# Redesigning a Nanobody Surface, One Mutation Set at a Time

The target is a DUF5615 domain-containing protein from Cyanophyceae, and the binder is a nanobody. Residues are numbered sequentially along each chain shown.

Target sequence: MIRLYLDEDSQDRSLLRALRARNIDAIAVQEPQTEGLIDVEQLRLATKQRRVLYSHNIGDFYQLHTEFIASGEKHSRIALLAQNYSVGEQVRAILEFISNKTAEEMESQLEFLSKYLRS

Starting nanobody: QVQLVESGGGLVQAGGTLKLSCAASGSTSSIVYMAWYRQAPGKQRELVASILDDGDADYADSVKGRFTISKDNAENTLYLRMNSLKPEDTAVYYCKAVSLIRGDLLIYWGQGTQVTVSS

The two are predicted to dock like this:
Amino acid sequence: MIRLYLDEDSQDRSLLRALRARNIDAIAVQEPQTEGLIDVEQLRLATKQRRVLYSHNIGDFYQLHTEFIASGEKHSRIALLAQNYSVGEQVRAILEFISNKTAEEMESQLEFLSKYLRS
Amino acid sequence: QVQLVESGGGLVQAGGTLKLSCAASGSTSSIVYMAWYRQAPGKQRELVASILDDGDADYADSVKGRFTISKDNAENTLYLRMNSLKPEDTAVYYCKAVSLIRGDLLIYWGQGTQVTVSS
Repeated sequence: MIRLYLDEDSQDRSLLRALRARNIDAIAVQEPQTEGLIDVEQLRLATKQRRVLYSHNIGDFYQLHTEFIASGEKHSRIALLAQNYSVGEQVRAILEFISNKTAEEMESQLEFLSKYLRS
Repeated sequence: QVQLVESGGGLVQAGGTLKLSCAASGSTSSIVYMAWYRQAPGKQRELVASILDDGDADYADSVKGRFTISKDNAENTLYLRMNSLKPEDTAVYYCKAVSLIRGDLLIYWGQGTQVTVSS
């Protein structure tokens, strides 16, 4: 099963609680800080932990993804969803993502989770 | 809970060498990531070097080939060996540690040690 790392700037206590209630393994920074973890630190840590990084910071993580690809550095995957979705919508998108992907598909992929949401 | 204390800073001439230490105490077995940052006057704090719990290290481009990060797990001490020092390396150097406890990432900072590189 896919395991998650929630980006410090994108984590929410209600989201974490909702995911964990459904037995989804997710980690996050306990208290967001002004000088906590920068994006490259988070991606490398998530990769070491064999976790998909979930973030609302689409532009920043897309750029970081392209830099990793150009340099040949691997990562465990990035899952992106724009800000302004409810906790319920985020959980639904994440559940659909997990049900459509396997742990074997962990190498250096970037996914937009909006494709799992129905209008 | 983790406490971090940096030492080894000081005044050194350009081209010189310093070795910084960061002693970690408390609940150190949960540390999964350590890093050195630096902050020059009037600038934002920047990542210098980082090390994962398996010894995998990474460096800022400005210090590659000159600085070496390492960790002594028996002493719970992070090191930064700085060779070929330049005036632009002048900064307060900070140690950071990240622990993972029951799904929460916890971030700790030291108080910093001053490095001054003169011409």

Every structure and every change in binding described here was computed, not measured at the bench.

## Design 1: L100Y

The first design carried one mutation in CDR3, L100Y, and the parent was the starting nanobody. It ranked far worse, so the parent was unchanged. In the parent, the binder's L100 packed against the target's I27, a small contact between two greasy side chains. With Y100 the modelled complex was too uncertain to give contacts worth reading. A likely reason is size and polarity: tyrosine is bulkier than leucine and brings a hydroxyl group to a nonpolar spot.

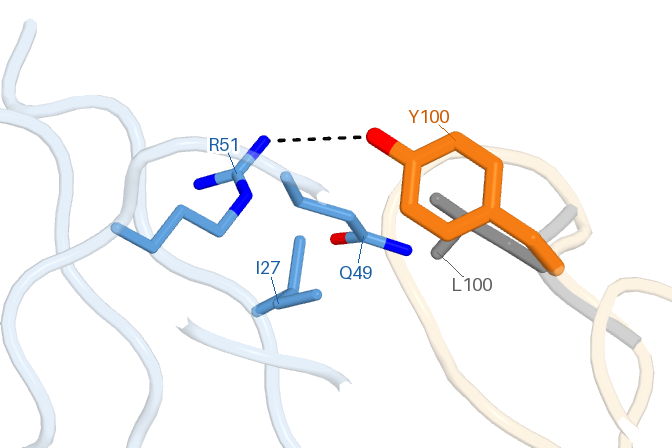
Close-up of L100Y, with the old side chain in gray, the new one in orange and the target's I27, Q49 and R51 in blue. Only one of the repeated predictions is pictured each time, with dashes for its possible hydrogen bonds; the text goes by what most predictions agree on, which may be fewer bonds.

## Design 2: Y33R, L100F, L106W and I107T

Four mutations were made together on the starting nanobody: Y33R in CDR1, and L100F, L106W and I107T in CDR3. The set ranked far worse than the parent and was dropped. In the parent, Y33 hydrogen-bonded to and packed on the target's E41, L100 packed on I27, L106 on Q30, and I107 on V29, G36 and L37. No reliable placement emerged for the variant, so none of the replacements can be assigned a contact. I107T swapped a greasy side chain for a smaller, more polar one, which may have hurt, but the four changes cannot be separated.

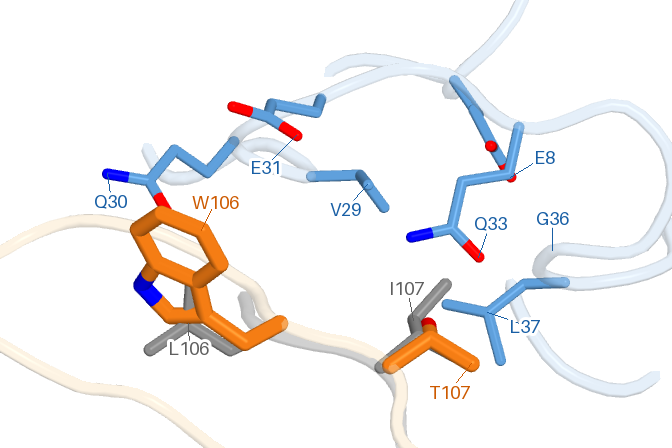
Close-up of I107T and L106W, with the variant laid onto the earlier design's pose and the target's E8, V29, Q30, E31, Q33, G36 and L37 drawn.

## Design 3: L105I

This design changed a single CDR3 residue of the starting nanobody, L105I. It ranked far worse, and the parent stayed in place. L105 had the widest set of contacts in the parent: its side chain packed on the target's Y5, I27, A28, V29 and L45, while its backbone paired with the backbones of A28 and Q30. The I105 model could not be placed with confidence. Isoleucine is as greasy as leucine and the same size, so the difference probably lies in shape, with the branch sitting closer to the backbone.

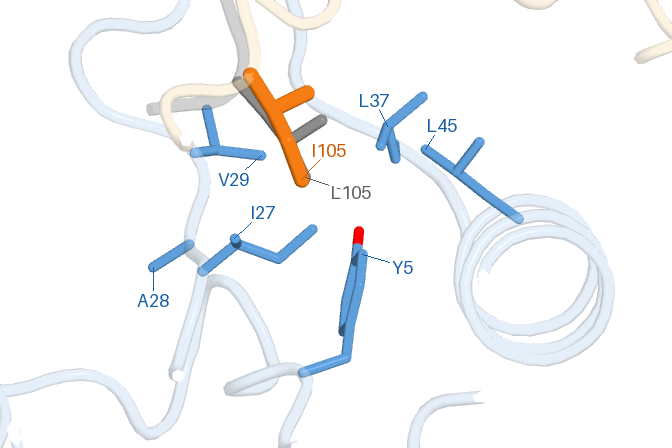
Close-up of L105I, with the target's Y5, I27, A28, V29, L37 and L45 drawn.

## Design 4: D58G

Here the CDR2 residue D58 of the starting nanobody became glycine. D58G ranked far worse, and the parent was kept. D58 had packed on the target's R44 and formed a salt bridge with it, negative charge against positive. Glycine has no side chain, so it could offer neither contact. That loss is the likely cause, although the variant's pose was itself too unsure to examine.

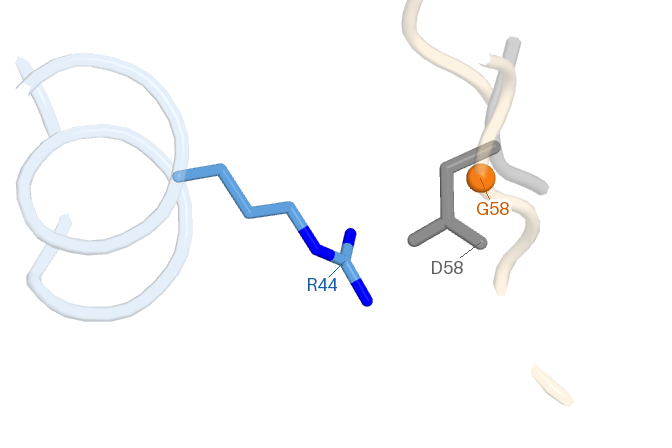
Close-up of D58G, with the target's R44 drawn.

## Design 5: V32P, D54R, D104S and L106R

This set spread over three loops of the starting nanobody: V32P in CDR1, D54R in CDR2, and D104S and L106R in CDR3. Together they ranked worse, though not by the wide margin of the designs before, and the parent remained. This time the contacts could be read. P32 still packed on the target's L45, as V32 had, and S104 still packed on Q30, as D104 had. R106, however, made only marginal contact with Q30, where L106 had packed well. At position 54 a salt bridge with the target's K48 gave way to arginine, placing two positive charges near each other. Framework contacts also went: L47 no longer packed on I38 or E41, and W109 lost its hydrogen bond to the backbone of E35. The charge clash at K48 is a plausible contributor, but its share is unknown.

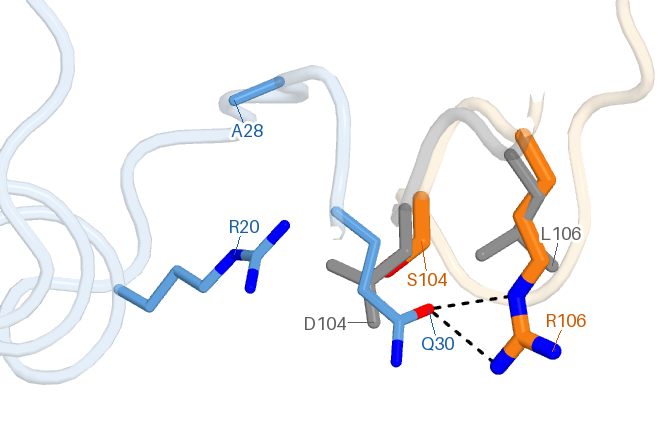
Close-up of D104S and L106R, with the target's R20, A28 and Q30 drawn.

## Design 6: D56G

D56G was a single CDR2 mutation on the starting nanobody. It ranked better, and the design carrying G56 became the new parent. Neither D56 nor G56 held a stable contact with the target, so the contacts do not explain the gain. Glycine does make a loop more flexible and here removed a negative charge, but neither effect can be confirmed from the model.

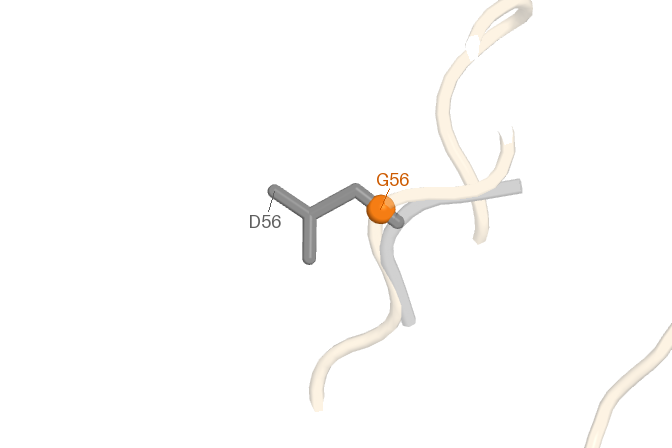
Close-up of D56G, where no target residue is close enough to be drawn.

## Design 7: I107R

Working from the G56 parent, this design made one CDR3 mutation, I107R. It ranked far worse and was not carried forward. I107 had packed on the target's V29, G36 and L37, a largely nonpolar patch. No dependable pose was found for R107. Arginine is long and charged, and burying that charge against greasy neighbours is probably costly.

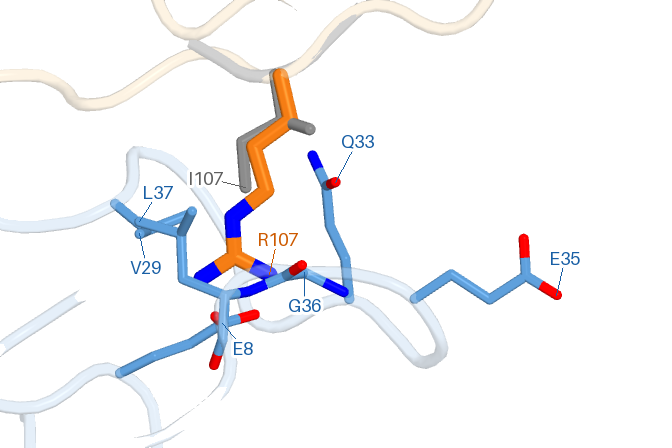
Close-up of I107R, with the variant laid onto the earlier design's pose and the target's E8, V29, Q33, E35, G36 and L37 drawn.

## Design 8: Y33E, L52V, L105E and I107P

Four mutations were combined on the G56 parent: Y33E in CDR1, L52V in CDR2, and L105E and I107P in CDR3. The combination ranked far worse, leaving the parent as it was. The model also moved the nanobody to a different place on the target. There E33 packed on the target's F112 and formed a salt bridge with K115, E105 packed on I58 and hydrogen-bonded to S114, V52 only grazed L110 and F112, and P107 held nothing steadily. In the parent, Y33 had engaged E41, L52 had packed on L45 and K48, and L105 and I107 had filled the nonpolar patch. One likely factor is that E105 put a negative charge where a greasy side chain had been buried, though the set does not show which mutation moved the pose.

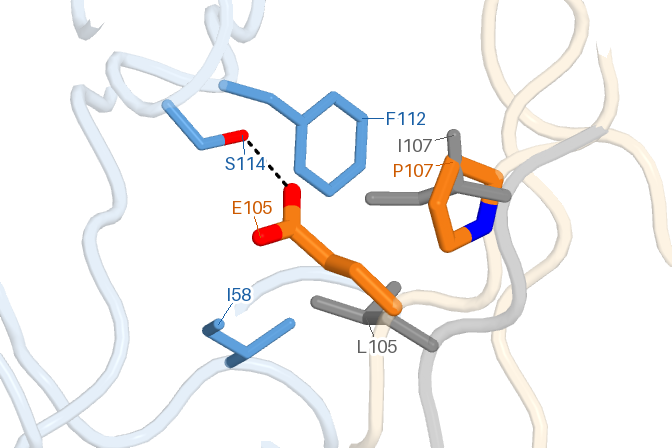
Close-up of L105E and I107P, with the old binder laid onto the new pose and the target's I58, F112 and S114 drawn.

## Design 9: L105I on the G56 parent

The mutation from Design 3 was made again, now with G56 present. L105I ranked worse, a milder drop than before, and the parent held. The pose was readable this time. I105 kept its backbone pairing with the target's A28 and Q30 and still packed on Y5, I27, A28 and V29, but it no longer packed on L45. The isoleucine's different shape probably left it short of that one neighbour. A change this small in chemistry still mattered in both backgrounds.

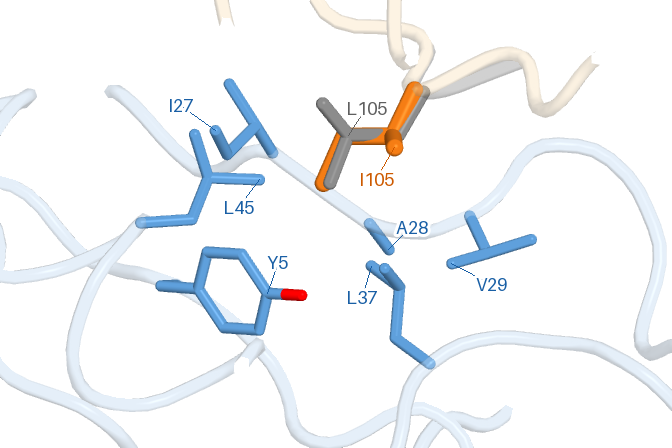
Close-up of L105I on the G56 parent, with the target's Y5, I27, A28, V29, L37 and L45 drawn.

## Design 10: A35Y

A35Y placed a large aromatic residue in CDR1 of the G56 parent, where a small one had been. It ranked far worse, and the parent did not change. A35 had made only slight contact with the target's E41, whereas Y35 packed on it fully. The price appeared next door: Y33 gave up its hydrogen bond to E41 and its packing there, turning to R44 and L45 instead, and D54 stopped packing on K48. Y35 probably crowded out its neighbour, so a contact gained at one residue was paid for by another.

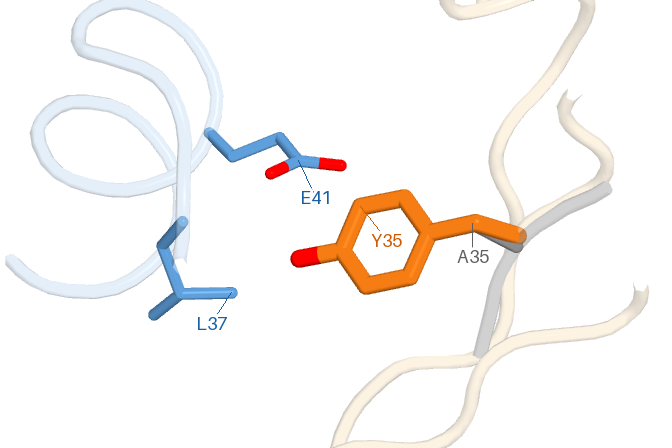
Close-up of A35Y, with the target's L37 and E41 drawn.

## Design 11: L52N, D54E, L100N and L105T

This set on the G56 parent paired two CDR2 mutations, L52N and D54E, with two in CDR3, L100N and L105T. It ranked far worse and was discarded. The parent's L52 had packed on the target's L45 and K48, D54 had paired with K48, L100 had packed on I27, and L105 had filled its nonpolar patch. The new complex was not predicted firmly enough to assign contacts. Three of the four mutations replaced leucine with a more polar residue, which probably weakened greasy packing. D54E kept its negative charge, but its own effect cannot be isolated.

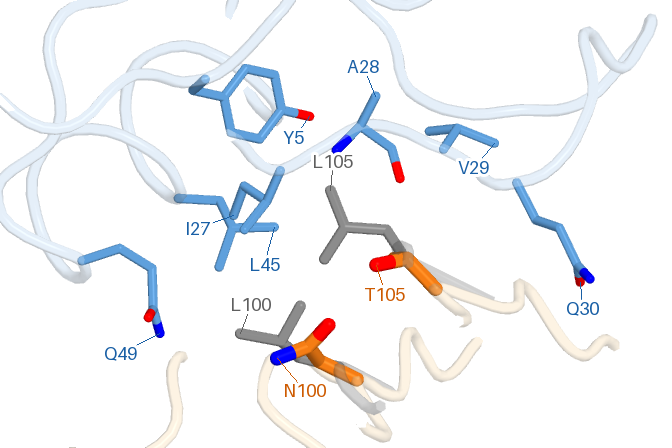
Close-up of L105T and L100N, with the variant laid onto the earlier design's pose and the target's Y5, I27, A28, V29, Q30, L45 and Q49 drawn.

## Design 12: L105F

L105F tested a larger greasy side chain at the same CDR3 position of the G56 parent. It ranked worse, and the parent stayed. F105 retained the backbone pairing with the target's A28 and Q30, and packed on Y5, I27, V29 and L45. It added Q49 but lost its packing on A28. Y33 and V98 newly packed on L45, yet L100 came away from I27, and the backbone of G103 lost its hydrogen bonds to R20 and A28. The ring was probably too large for the site and disturbed the rest of the loop.

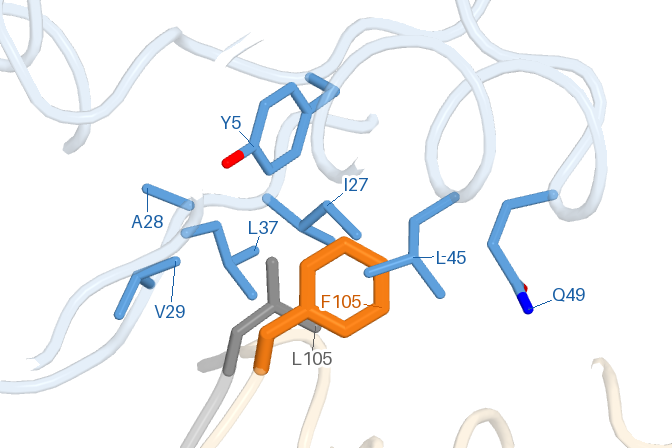
Close-up of L105F, with the target's Y5, I27, A28, V29, L37, L45 and Q49 drawn.

## Design 13: D58H

D58H returned to the CDR2 position that had been emptied in Design 4, now on the G56 parent. It ranked better, and the design with G56 and H58 became the parent. D58 had formed a salt bridge with the target's R44 but also sat near E73, another negative charge. H58 gave up the salt bridge, kept packing on R44, and hydrogen-bonded to E73. Removing the repulsion from E73 probably outweighed losing the attraction to R44.

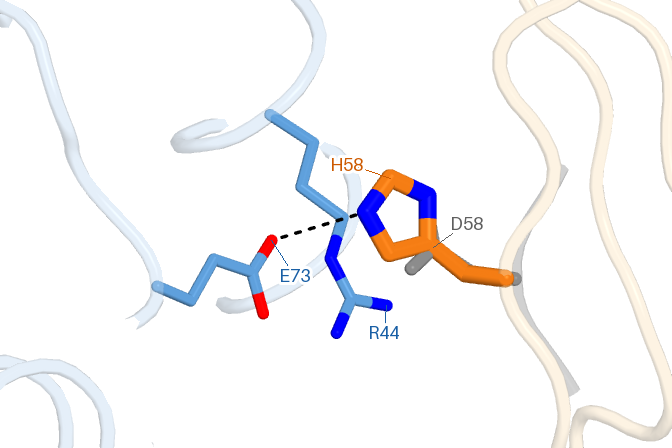
Close-up of D58H, with the target's R44 and E73 drawn.

## Design 14: Y33L, H58F, S99E and D104E

Four mutations were made on the H58 parent: Y33L in CDR1, H58F in CDR2, and S99E and D104E in CDR3. The set ranked better, and all four were carried into the new parent. L33 still packed on the target's E41 but lost tyrosine's hydrogen bond. F58 gave up the bond to E73, kept R44 and added packing on V40. E99, like S99, had no steady contact. E104 continued to pack on Q30 and formed salt bridges with R13 and R20, which D104 had not. Elsewhere, L52 gained packing on R44 and L45, and V98 on L37. Glutamate's extra length probably let its charge reach the two arginines, but the gain belongs to the set, not to any one member.

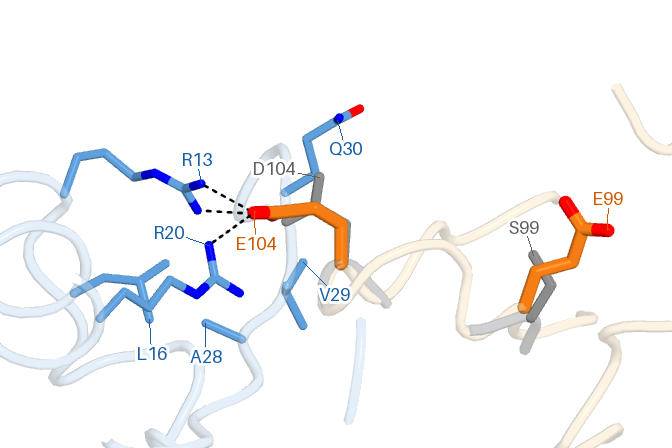
Close-up of D104E and S99E, with the target's R13, L16, R20, A28, V29 and Q30 drawn.

## Design 15: L33K

L33K changed one CDR1 residue of the new parent. It ranked far worse, so L33 was retained. On local contacts alone this is surprising. K33 still packed on the target's E41, and added a salt bridge with it and a hydrogen bond to its backbone, while D53 gained a salt bridge with K48. Against that, L52 lost its packing on R44 and L45, and F58 lost V40. The new charge probably did not repay the loss of greasy packing around it.

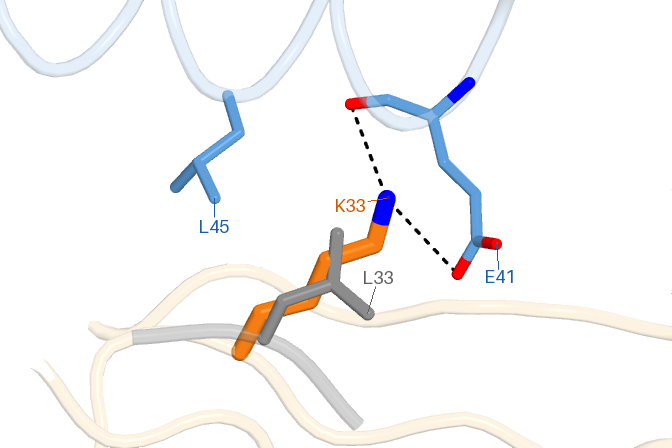
Close-up of L33K, with the target's E41 and L45 drawn.

## Design 16: R102G

R102G removed a long, charged side chain from CDR3 of the same parent. It ranked about the same, and the parent was not replaced. Neither R102 nor G102 made a steady contact with the target. W109 gained packing on E35, with no visible benefit to the ranking. The simplest inference is that R102's side chain was not contributing to predicted binding.

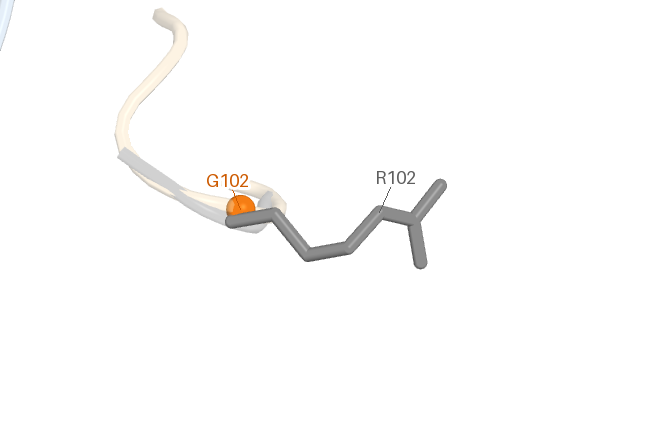
Close-up of R102G, where no target residue is close enough to be drawn.

## The overall best

The best design was the parent set in Design 14. It differs from the starting nanobody by Y33L, D56G, D58F, S99E and D104E, and it ranked far better than that start.

Final nanobody: QVQLVESGGGLVQAGGTLKLSCAASGSTSSIVLMAWYRQAPGKQRELVASILDDGGAFYADSVKGRFTISKDNAENTLYLRMNSLKPEDTAVYYCKAVELIRGELLIYWGQGTQVTVSS

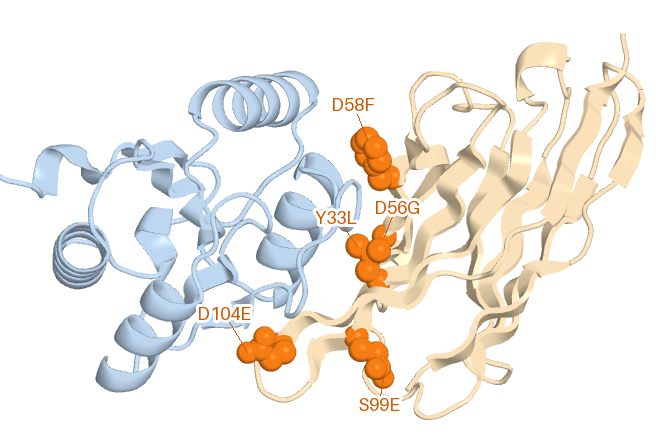
The whole final complex, with the target in pale blue, the binder in pale orange and the side chains that differ from the start shown as orange spheres.

## What this target wants from a binder

The predictions favor a greasy CDR3 core. L105 is its centre, set among the target's Y5, I27, A28, V29 and L45. Isoleucine and phenylalanine there each ranked worse alone, and threonine and glutamate appeared only in sets that ranked far worse. Leucine is the choice to keep. At 100, facing I27, leucine is also favored: tyrosine failed alone, while phenylalanine and asparagine were tried only in company. At 107, facing V29, G36 and L37, isoleucine is favored. Arginine ranked far worse by itself, and threonine and proline came in losing sets.

Around that core, charge should match the target. A glutamate at 104 is modelled as reaching R13 and R20, though its benefit was never isolated. An aspartate at 54 suits K48. Arginine there put like charges together, but in a mixed set.

In CDR2, position 58 needs a side chain that covers R44. Glycine ranked far worse, histidine ranked better, and phenylalanine was part of a set that ranked better still. In CDR1, position 33 favors leucine over lysine in the final background, even though lysine formed a salt bridge with E41. Position 35 should stay small, since tyrosine displaced its neighbour.

Not every useful position touches the target. Glycine at 56 helped without a contact to explain it, and glycine at 102 made little difference. The broader lesson is to judge a mutation by what the whole interface keeps, not only by the contact it adds.